User: My target is a DUF2489 domain-containing protein from Burkholderiales: MNEREMTERRRLVELAHAMLDGKLSFLEGAVQVHAIKNRLIGIAERDPDFDAFLTIMSETDHLPLEAQRLLWAPEALARLEPEFKRTEEWAKSFAPQACRKLIARFDTVGGESDDA

The starting binder is an antibody Fv: VH: EVQLQESGPSLVKPSQTLSLTCSVTGDSIAPGFVSWIRKFPGNKLEYMGYITAIGDTDYHPSLKSRISITRDTSKNQYYLQLNSVTTEDTATYYCARGSLKYWGQGTSVTVSS VL: DIVLTQSPATLSVTPGDSVSLSCRASQSIYKVLHWYQQKSHESPRLLIKYANQLQSGIPSRFSGSGSGTDFTLSINSVETEDFGMYFCQQILNYPLTFGGGTKLEIK

A model of the two together, with the target as the first chain:
């Protein structure tokens, strides 16, 4: 496994922890998890451990996230805030388990590299 | 308001390729997550596959060898191609966006000699 | 694949009756489930997201409940416009799957 692959795997685990710790929303985290999946070598296009994040992305296709929010008027964002909150609460019902699966799969204990 | 419309042939002969177009119009239509679904006679629905906002695709395992979903973002059009059709591919075909909230009206396709 | 089993297959009722439609998943899908209505010659119409979130423009006589493997769509005081097919859909795992449907028809 090359250094870039190891960096991406470490980043993936960091994102999963950040979502579990409440430092990153599940909506924002899902986009970033999917971006990393696309850069990982040997991950099938359909991979069950990533499905939950793909589902979150699909459900939030219409919502501006991060940089996109800068393109929206503040009153438009305010009108969407209840939907952001409801969708985040929905994601909390299943995304934590998906995060734990990613950590178990890509953490060094279960991975190809061991820093110890 | 996002609107989707399917178009293509209503009759295709067995062994030919079925090609359908989904045209997306409406307010603020950046490239998005588009799915293809079909409804068989007898009211069974099948999720066929998707293309994401960044162009990634995946397909139902039973269709993977003969399906292709593509797009032209400059035209806001999404395409379904299904090769080597049989009469079992007779269905109404839909495209849908995002959480399947926005569906096209559907296009009926009959595969027959 | 996650299998969704809807029951009953057909439900015959008189307008004004209250009904419940069942959807059971082959494994836990948490609340990652949608409900759709489809009338003849129409595309599916999203009624409820996430097991229990009623969509804008859908009459309040519709409600959803459940989590895990057992889900219910309820219609209080069925109206004549409500007859048609009802489908549940899971969105937890790909390929996404639909239930076989429940036909709600006039008795």
């Amino acid at each position: 496994m090359n250094e870039r692959e190891m960096t991406e795997r470490r980043r993936l685990v960091e994102l999963a922890h950040a979502m579990l710790d409440g430092k990153l929303s599940f909506l924002e985290g899902a986009v970033q998890v999917h971006a990393i999946k696309n850069r990982l070598i040997g991950i099938a296009e359909r991979d069950p451990d990533f499905d939950a994040f793909l589902t979150i992305m699909s459900e939030t296709d219409h919502l501006p996230l991060e940089a996109q929010r800068l393109l929206w008027a503040p009153e438009a964002l305010a009108r969407l805030e209840p939907e952001f909150k409801r969708t985040e609460e929905w994601a909390k019902s299943f995304a934590p388990q998906a995060c734990r699966k990613l950590i178990a799969r890509f953490d060094t204990v279960g991975g190809e590299s061991d820093d110890a | 308001e996002v609107q989707l419309q399917e178009s293509g042939p209503s009759l295709v002969k067995p062994s030919q390729t079925l090609s359908l177009t989904c045209s997306v119009t409406g307010d603020s239509i950046a490239p998005g997550f588009v799915s293809w679904i079909r409804k068989f006679p007898g009211n069974k629905l099948e999720y066929m596959g998707y293309i994401t906002a960044i162009g990634d695709t995946d397909y139902h395992p039973s269709l993977k060898s003969r399906i292709s979903i593509t797009r032209d973002t400059s035209k806001n059009q999404y395409y379904l191609q299904l090769n080597s059709v049989t009469t079992e591919d007779t269905a109404t075909y839909y495209c849908a966006r995002g959480s399947l909230k926005y569906w096209g009206q559907g296009t009926s396709v009959t595969v027959s000699s | 694949d996650i299998v969704l089993t809807q029951s009953p297959a057909t439900l015959s009722v008189t307008p004004g009756d209250s009904v419940s439609l069942s959807c059971r998943a082959s494994q836990s899908i948490y609340k990652v489930l949608h409900w759709y209505q489809q009338k003849s010659h129409e595309s599916p119409r999203l009624l409820i997201k996430y097991a229990n979130q009623l969509q804008s423009g859908i009459p309040s006589r519709f409600s959803g409940s459940g989590s895990g493997t057992d889900f219910t769509l309820s219609i209080n005081s069925v109206e004549t416009e409500d007859f048609g097919m009802y489908f549940c859909q899971q969105i937890l795992n790909y390929p996404l799957t639909f239930g076989g449907g429940t036909k709600l028809e006039i008795k």

How does it sit on the target?

Reply: The prediction finds no reliable placement for it. All structures and binding outcomes here are computational estimates, and none has been measured. Numbering runs sequentially along each chain, and residues without a VH or VL label belong to the target. Each mutant is built on and compared with the best design so far, the reference.

User: Can you help me understand how VL L96R affects recognition of the target?

Reply: Predicted recognition improves. With arginine at this CDR-L3 position, the Fv takes a defined pose, and VL Arg96 hydrogen-bonds to Ser58 on a target helix. Leucine cannot make that side-chain bond, which may help fix the orientation. This mutant becomes the reference.

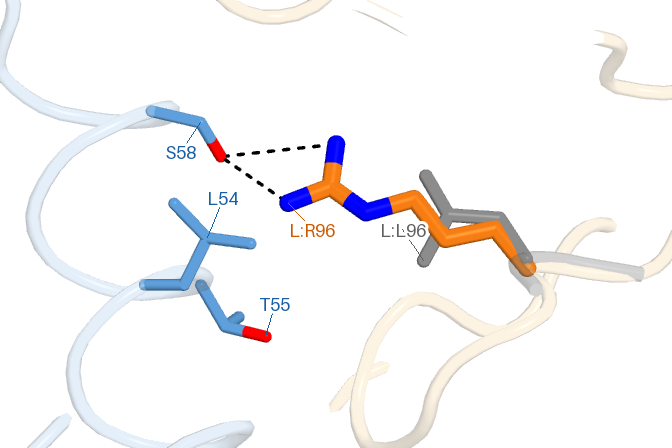
VL L96R near Leu54, Thr55 and Ser58, with the old side chain gray, the new one orange and target residues blue. Each close-up shows one of several predicted models, with close polar atoms joined by dashes; the description keeps to bonds found in a majority of the models.

User: Is VL L92M deleterious to binding?

Reply: No, it is predicted to be neutral. VL Leu92 in CDR-L3 rests against Phe94, whereas the methionine meets Trp72, Ala73 and Ala76 in a different pose. A similar result therefore doesn't show that methionine suits the original site. The leucine stays.

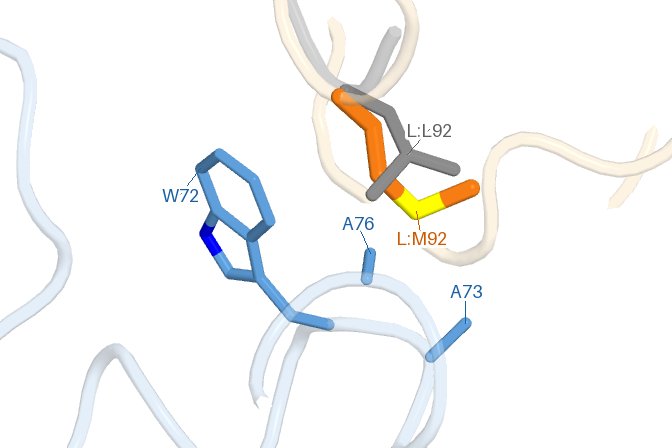
VL L92M with Trp72, Ala73 and Ala76, the old binder overlaid on the new pose.

User: Would I regret ordering VL V32I?

Reply: Probably; predicted binding gets much worse. VL Val32 in CDR-L1 nestles against Trp90 and Phe94, and with isoleucine no dependable pose remains. Isoleucine is only one carbon larger, which suggests a snug fit against those rings.

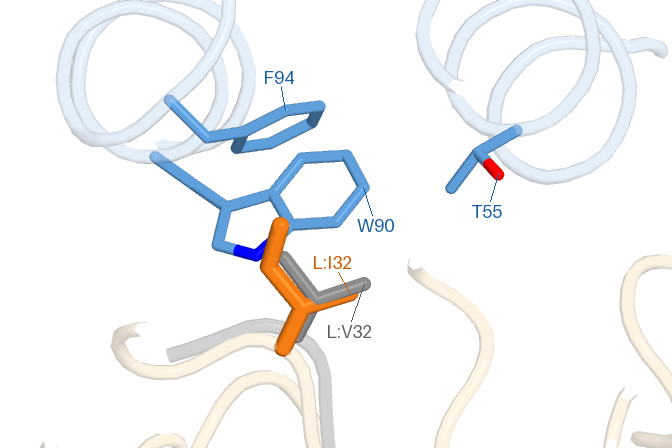
VL V32I overlaid on the earlier pose, with Thr55, Trp90 and Phe94.

User: Does VL Y50L make the binder stickier?

Reply: No, it is predicted to be far less sticky. VL Tyr50 in CDR-L2 hydrogen-bonds to Glu59 and lies against both Glu59 and Trp90. The mutant has no settled placement, plausibly because leucine offers neither the hydroxyl nor the flat ring.

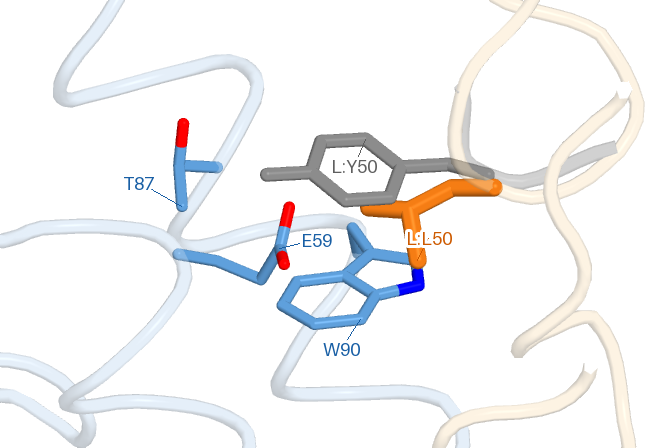
VL Y50L overlaid on the earlier pose, with Glu59, Thr87 and Trp90.

User: Assume VL Q53I is introduced. Is binding predicted to drop?

Reply: Yes, it is predicted to drop. VL Gln53 in CDR-L2 only grazes Arg86, while isoleucine presses against it. Closer contact brings no benefit here, perhaps because a polar side chain is a better neighbour for the charged arginine.

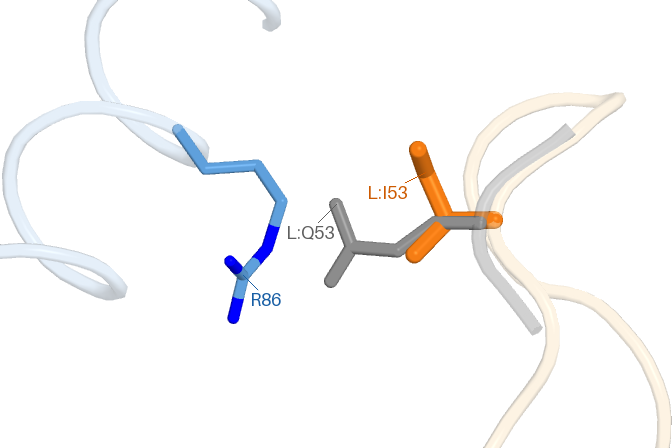
VL Q53I beside Arg86.

User: Is VL Y30A worth synthesizing for tighter binding?

Reply: Probably not; predicted binding looks unchanged. VL Tyr30 in CDR-L1 leans on Phe94 and hydrogen-bonds to Gln97, while alanine just brushes Ser93 and Phe94. Elsewhere, VH Thr52 gains contact with Met57. The tyrosine's contacts seem dispensable or compensated, but the reference keeps it.

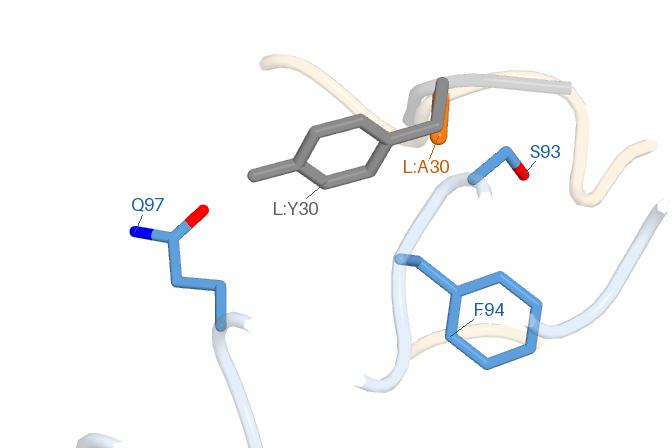
VL Y30A with Ser93, Phe94 and Gln97.

User: What does VH F33N do to recognition?

Reply: Predicted recognition suffers badly. VH Phe33 in CDR-H1 covers Leu54, Ser58 and Asp61, and its backbone hydrogen-bonds to Asp61. With asparagine, the Fv cannot be placed reliably. That backbone bond remains chemically possible, so losing the broad nonpolar ring is the likelier cause.

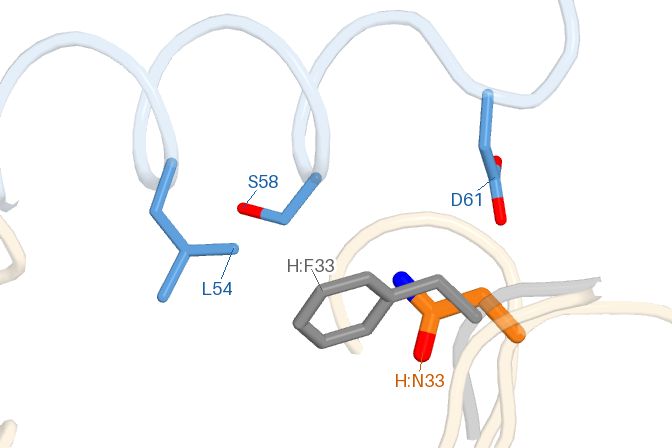
VH F33N overlaid on the earlier pose, with Leu54, Ser58 and Asp61.

User: Is VL Y94F harmful to binding?

Reply: No, it is predicted to be advantageous, and becomes the reference. VL Tyr94 in CDR-L3 lies against Arg46, and its backbone hydrogen-bonds to Arg46 and Asp51. Phenylalanine keeps the packing and the Asp51 bond but loses the Arg46 bond, while VH Pro61 gains contact with Arg46. The hydroxyl has no evident partner, so removing it may let the ring settle better.

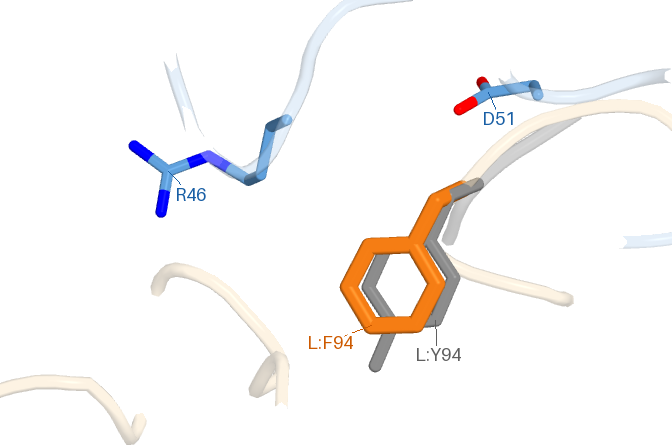
VL Y94F with Arg46 and Asp51.

User: Is VL Y30I an order I'd regret?

Reply: Probably; binding is predicted to be far worse. In this reference, VL Tyr30 contacts Ser93 and Phe94 and hydrogen-bonds to Gln97. Isoleucine leaves no convincing pose. Since alanine is tolerated in the previous reference, losing the ring is an unlikely explanation. Isoleucine's branching next to the backbone may instead crowd the site or disturb CDR-L1.

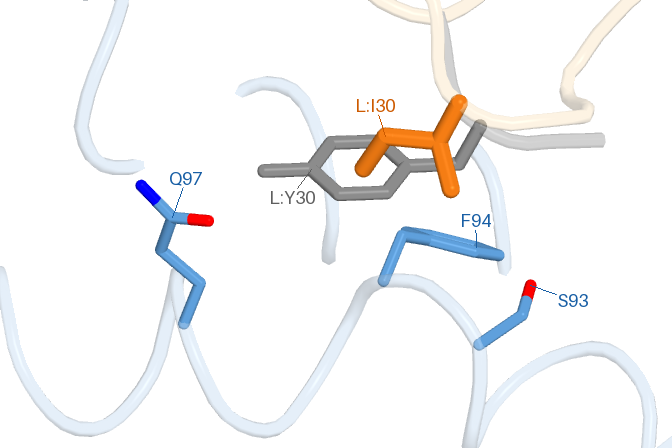
VL Y30I overlaid on the earlier pose, with Ser93, Phe94 and Gln97.

User: Is the binder stickier with VL I91T?

Reply: No, much less sticky in the prediction. VL Ile91 in CDR-L3 sits against Thr55 and Glu59, with a backbone hydrogen bond to Thr55. Threonine makes no consistent contact, and the pose shifts. VH Phe33 loses its Leu54 contact and Asp61 bond, and VH Arg97 loses its salt bridge to Asp61. A new backbone bond from VH Ser99 to Asp61 doesn't make up for that. Isoleucine's nonpolar bulk probably helps seat both chains.

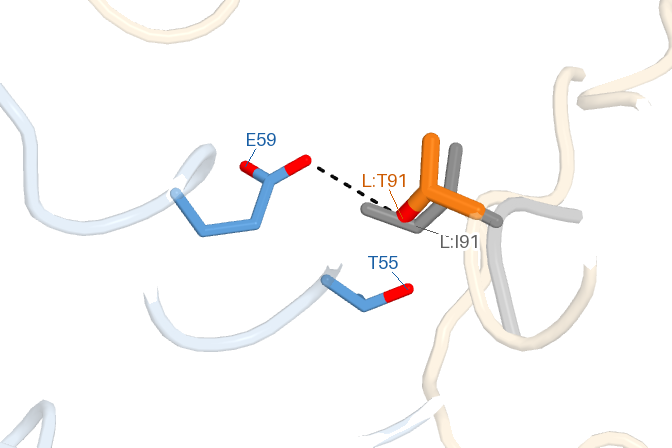
VL I91T with Thr55 and Glu59.

User: Suppose VH T52L is introduced. Does predicted binding fall?

Reply: No, it's predicted to rise, making this the reference. VH Thr52 in CDR-H2 touches Met57, whereas leucine reaches His34 and Leu54, where its larger nonpolar surface plausibly fits better. VL Tyr30 also gains packing with Gln97, and VL Phe94 a backbone bond to Arg46. The gain comes despite VH Phe33 leaving Leu54, VH Pro61 leaving Arg46, and VL His34 losing its hydrogen bond to Glu59.

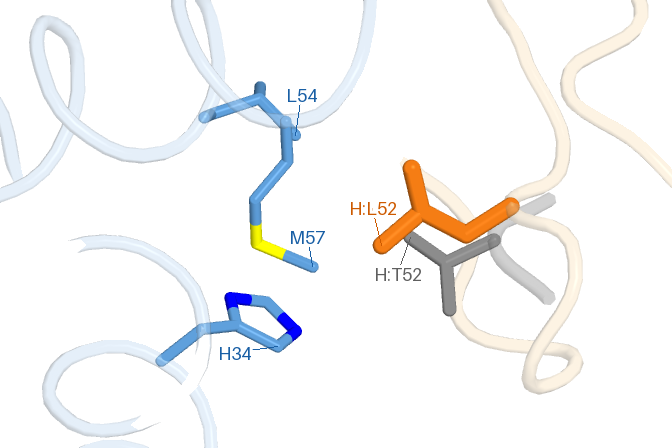
VH T52L with His34, Leu54 and Met57.

User: If I want tighter binding, should I synthesize VH S99R?

Reply: No, it is expected to bind far worse. VH Ser99 in CDR-H3 lightly touches Ser58 and Glu59, and the arginine mutant has no trustworthy pose. A positive charge looks attractive near Glu59, but there may be no room for so long a side chain.

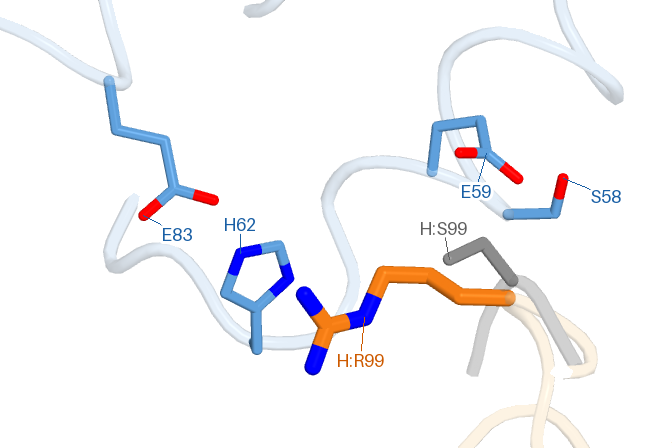
VH S99R overlaid on the earlier pose, with Ser58, Glu59, His62 and Glu83.

User: How does VH P31S affect recognition?

Reply: Predicted recognition looks essentially the same. Neither residue at this CDR-H1 position makes lasting contact with the target, which probably explains the tolerance. Elsewhere, VH Asp58 comes near the like-charged Glu45, and VL Tyr30 loses its packing with Gln97. The proline stays.

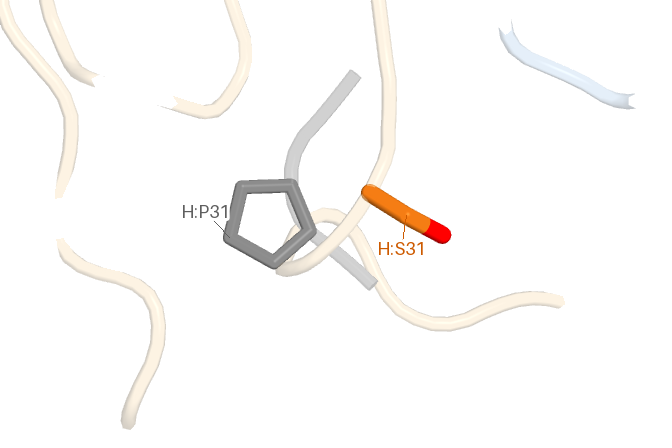
VH P31S, with no target residue close enough to be drawn.

User: Is VH G32W deleterious?

Reply: Yes, it is predicted to be deleterious. VH Gly32 in CDR-H1 only skims Asp61, and tryptophan does no more, although VL His34 regains its bond to Glu59. The contacts don't explain the decline; the loop may need glycine's flexibility or small size.

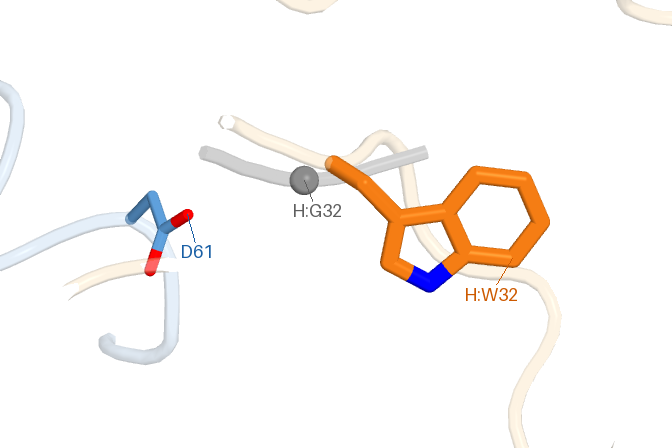
VH G32W near Asp61.

User: Would I regret ordering VL N93R?

Reply: Not really; predicted binding is about the same. VL Asn93 in CDR-L3 hydrogen-bonds to Asp51. Arginine bonds to the backbone of Pro48 instead and approaches the similarly positive Lys101, while VL Leu92 loses its backbone bond to Thr55. The changes seem to balance, and the reference keeps asparagine.

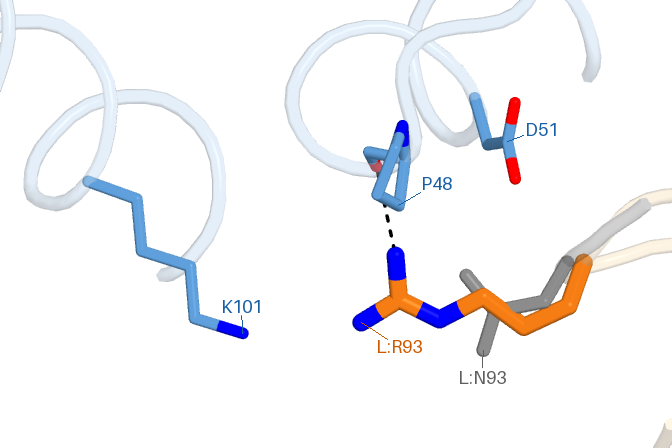
VL N93R with Pro48, Asp51 and Lys101.

User: Does VH G98S make it stickier?

Reply: No, it is modelled as about equally sticky. VH Gly98 in CDR-H3 brushes Ser58, and serine brushes Asp61 instead. VL Tyr30 loses contact with Ser93, and VL Phe94 its backbone bond to Arg46. A small side chain seems to fit without adding anything, so glycine stays.

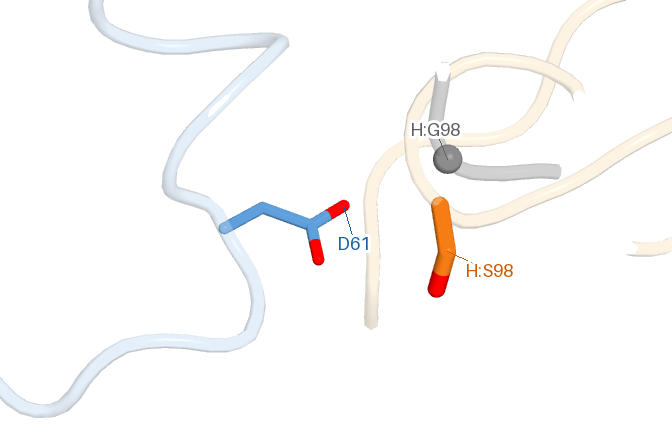
VH G98S near Asp61.

User: Assume VH D58S is introduced. Is binding predicted to drop?

Reply: Yes, predicted binding drops. VH Asp58 in CDR-H2 lies against Arg46, while serine hydrogen-bonds to Glu45. VH Pro61 regains contact with Arg46, but VH Leu52 loses His34. That loss, or removing a negative charge beside Arg46, may outweigh the new bond.

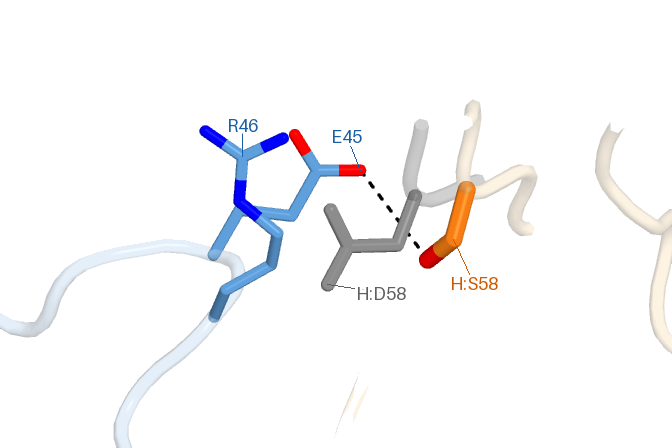
VH D58S with Glu45 and Arg46.

User: Which design is best overall?

Reply: The one carrying VL L96R, VL Y94F and VH T52L: VH: EVQLQESGPSLVKPSQTLSLTCSVTGDSIAPGFVSWIRKFPGNKLEYMGYILAIGDTDYHPSLKSRISITRDTSKNQYYLQLNSVTTEDTATYYCARGSLKYWGQGTSVTVSS VL: DIVLTQSPATLSVTPGDSVSLSCRASQSIYKVLHWYQQKSHESPRLLIKYANQLQSGIPSRFSGSGSGTDFTLSINSVETEDFGMYFCQQILNFPRTFGGGTKLEIK

Its interface is modelled with confidence, and its predicted binding is far better than the starting design's.

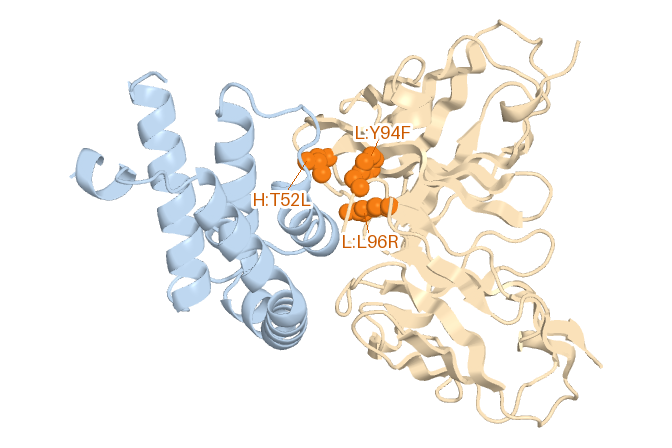
The final complex, target pale blue and binder pale orange, with side chains that differ from the start as orange spheres.

User: What does this target want from a binder?

Reply: The predictions favor close nonpolar packing, supported by hydrogen bonds, along the helical stretch from Asp51 to Glu59 and against Trp90 and Phe94. That means an aromatic ring at VH 33 over Ser58 and Asp61, isoleucine at VL 91 on Thr55 and Glu59, valine at VL 32 against Trp90 and Phe94, and tyrosine at VL 50 bridging Glu59 and Trp90. They also favor arginine at VL 96 for Ser58, leucine at VH 52 for His34 and Leu54, and phenylalanine at VL 94 with aspartate at VH 58 around Arg46.

VH Tyr50 on Leu54, VH Asp56 bonding to His34 and Asn38, and a salt bridge from VH Lys64 to Glu45 also appear in the modelled interface, though no substitution tests them.

VH 31, VH 98 and VL 93 tolerate the substitutions tried, and VL 30 accepts alanine. The predictions argue against extra bulk at VL 32, VH 32 or VH 99, isoleucine at VL 30 or VL 53, and smaller polar replacements for VH Phe33 or VL Ile91.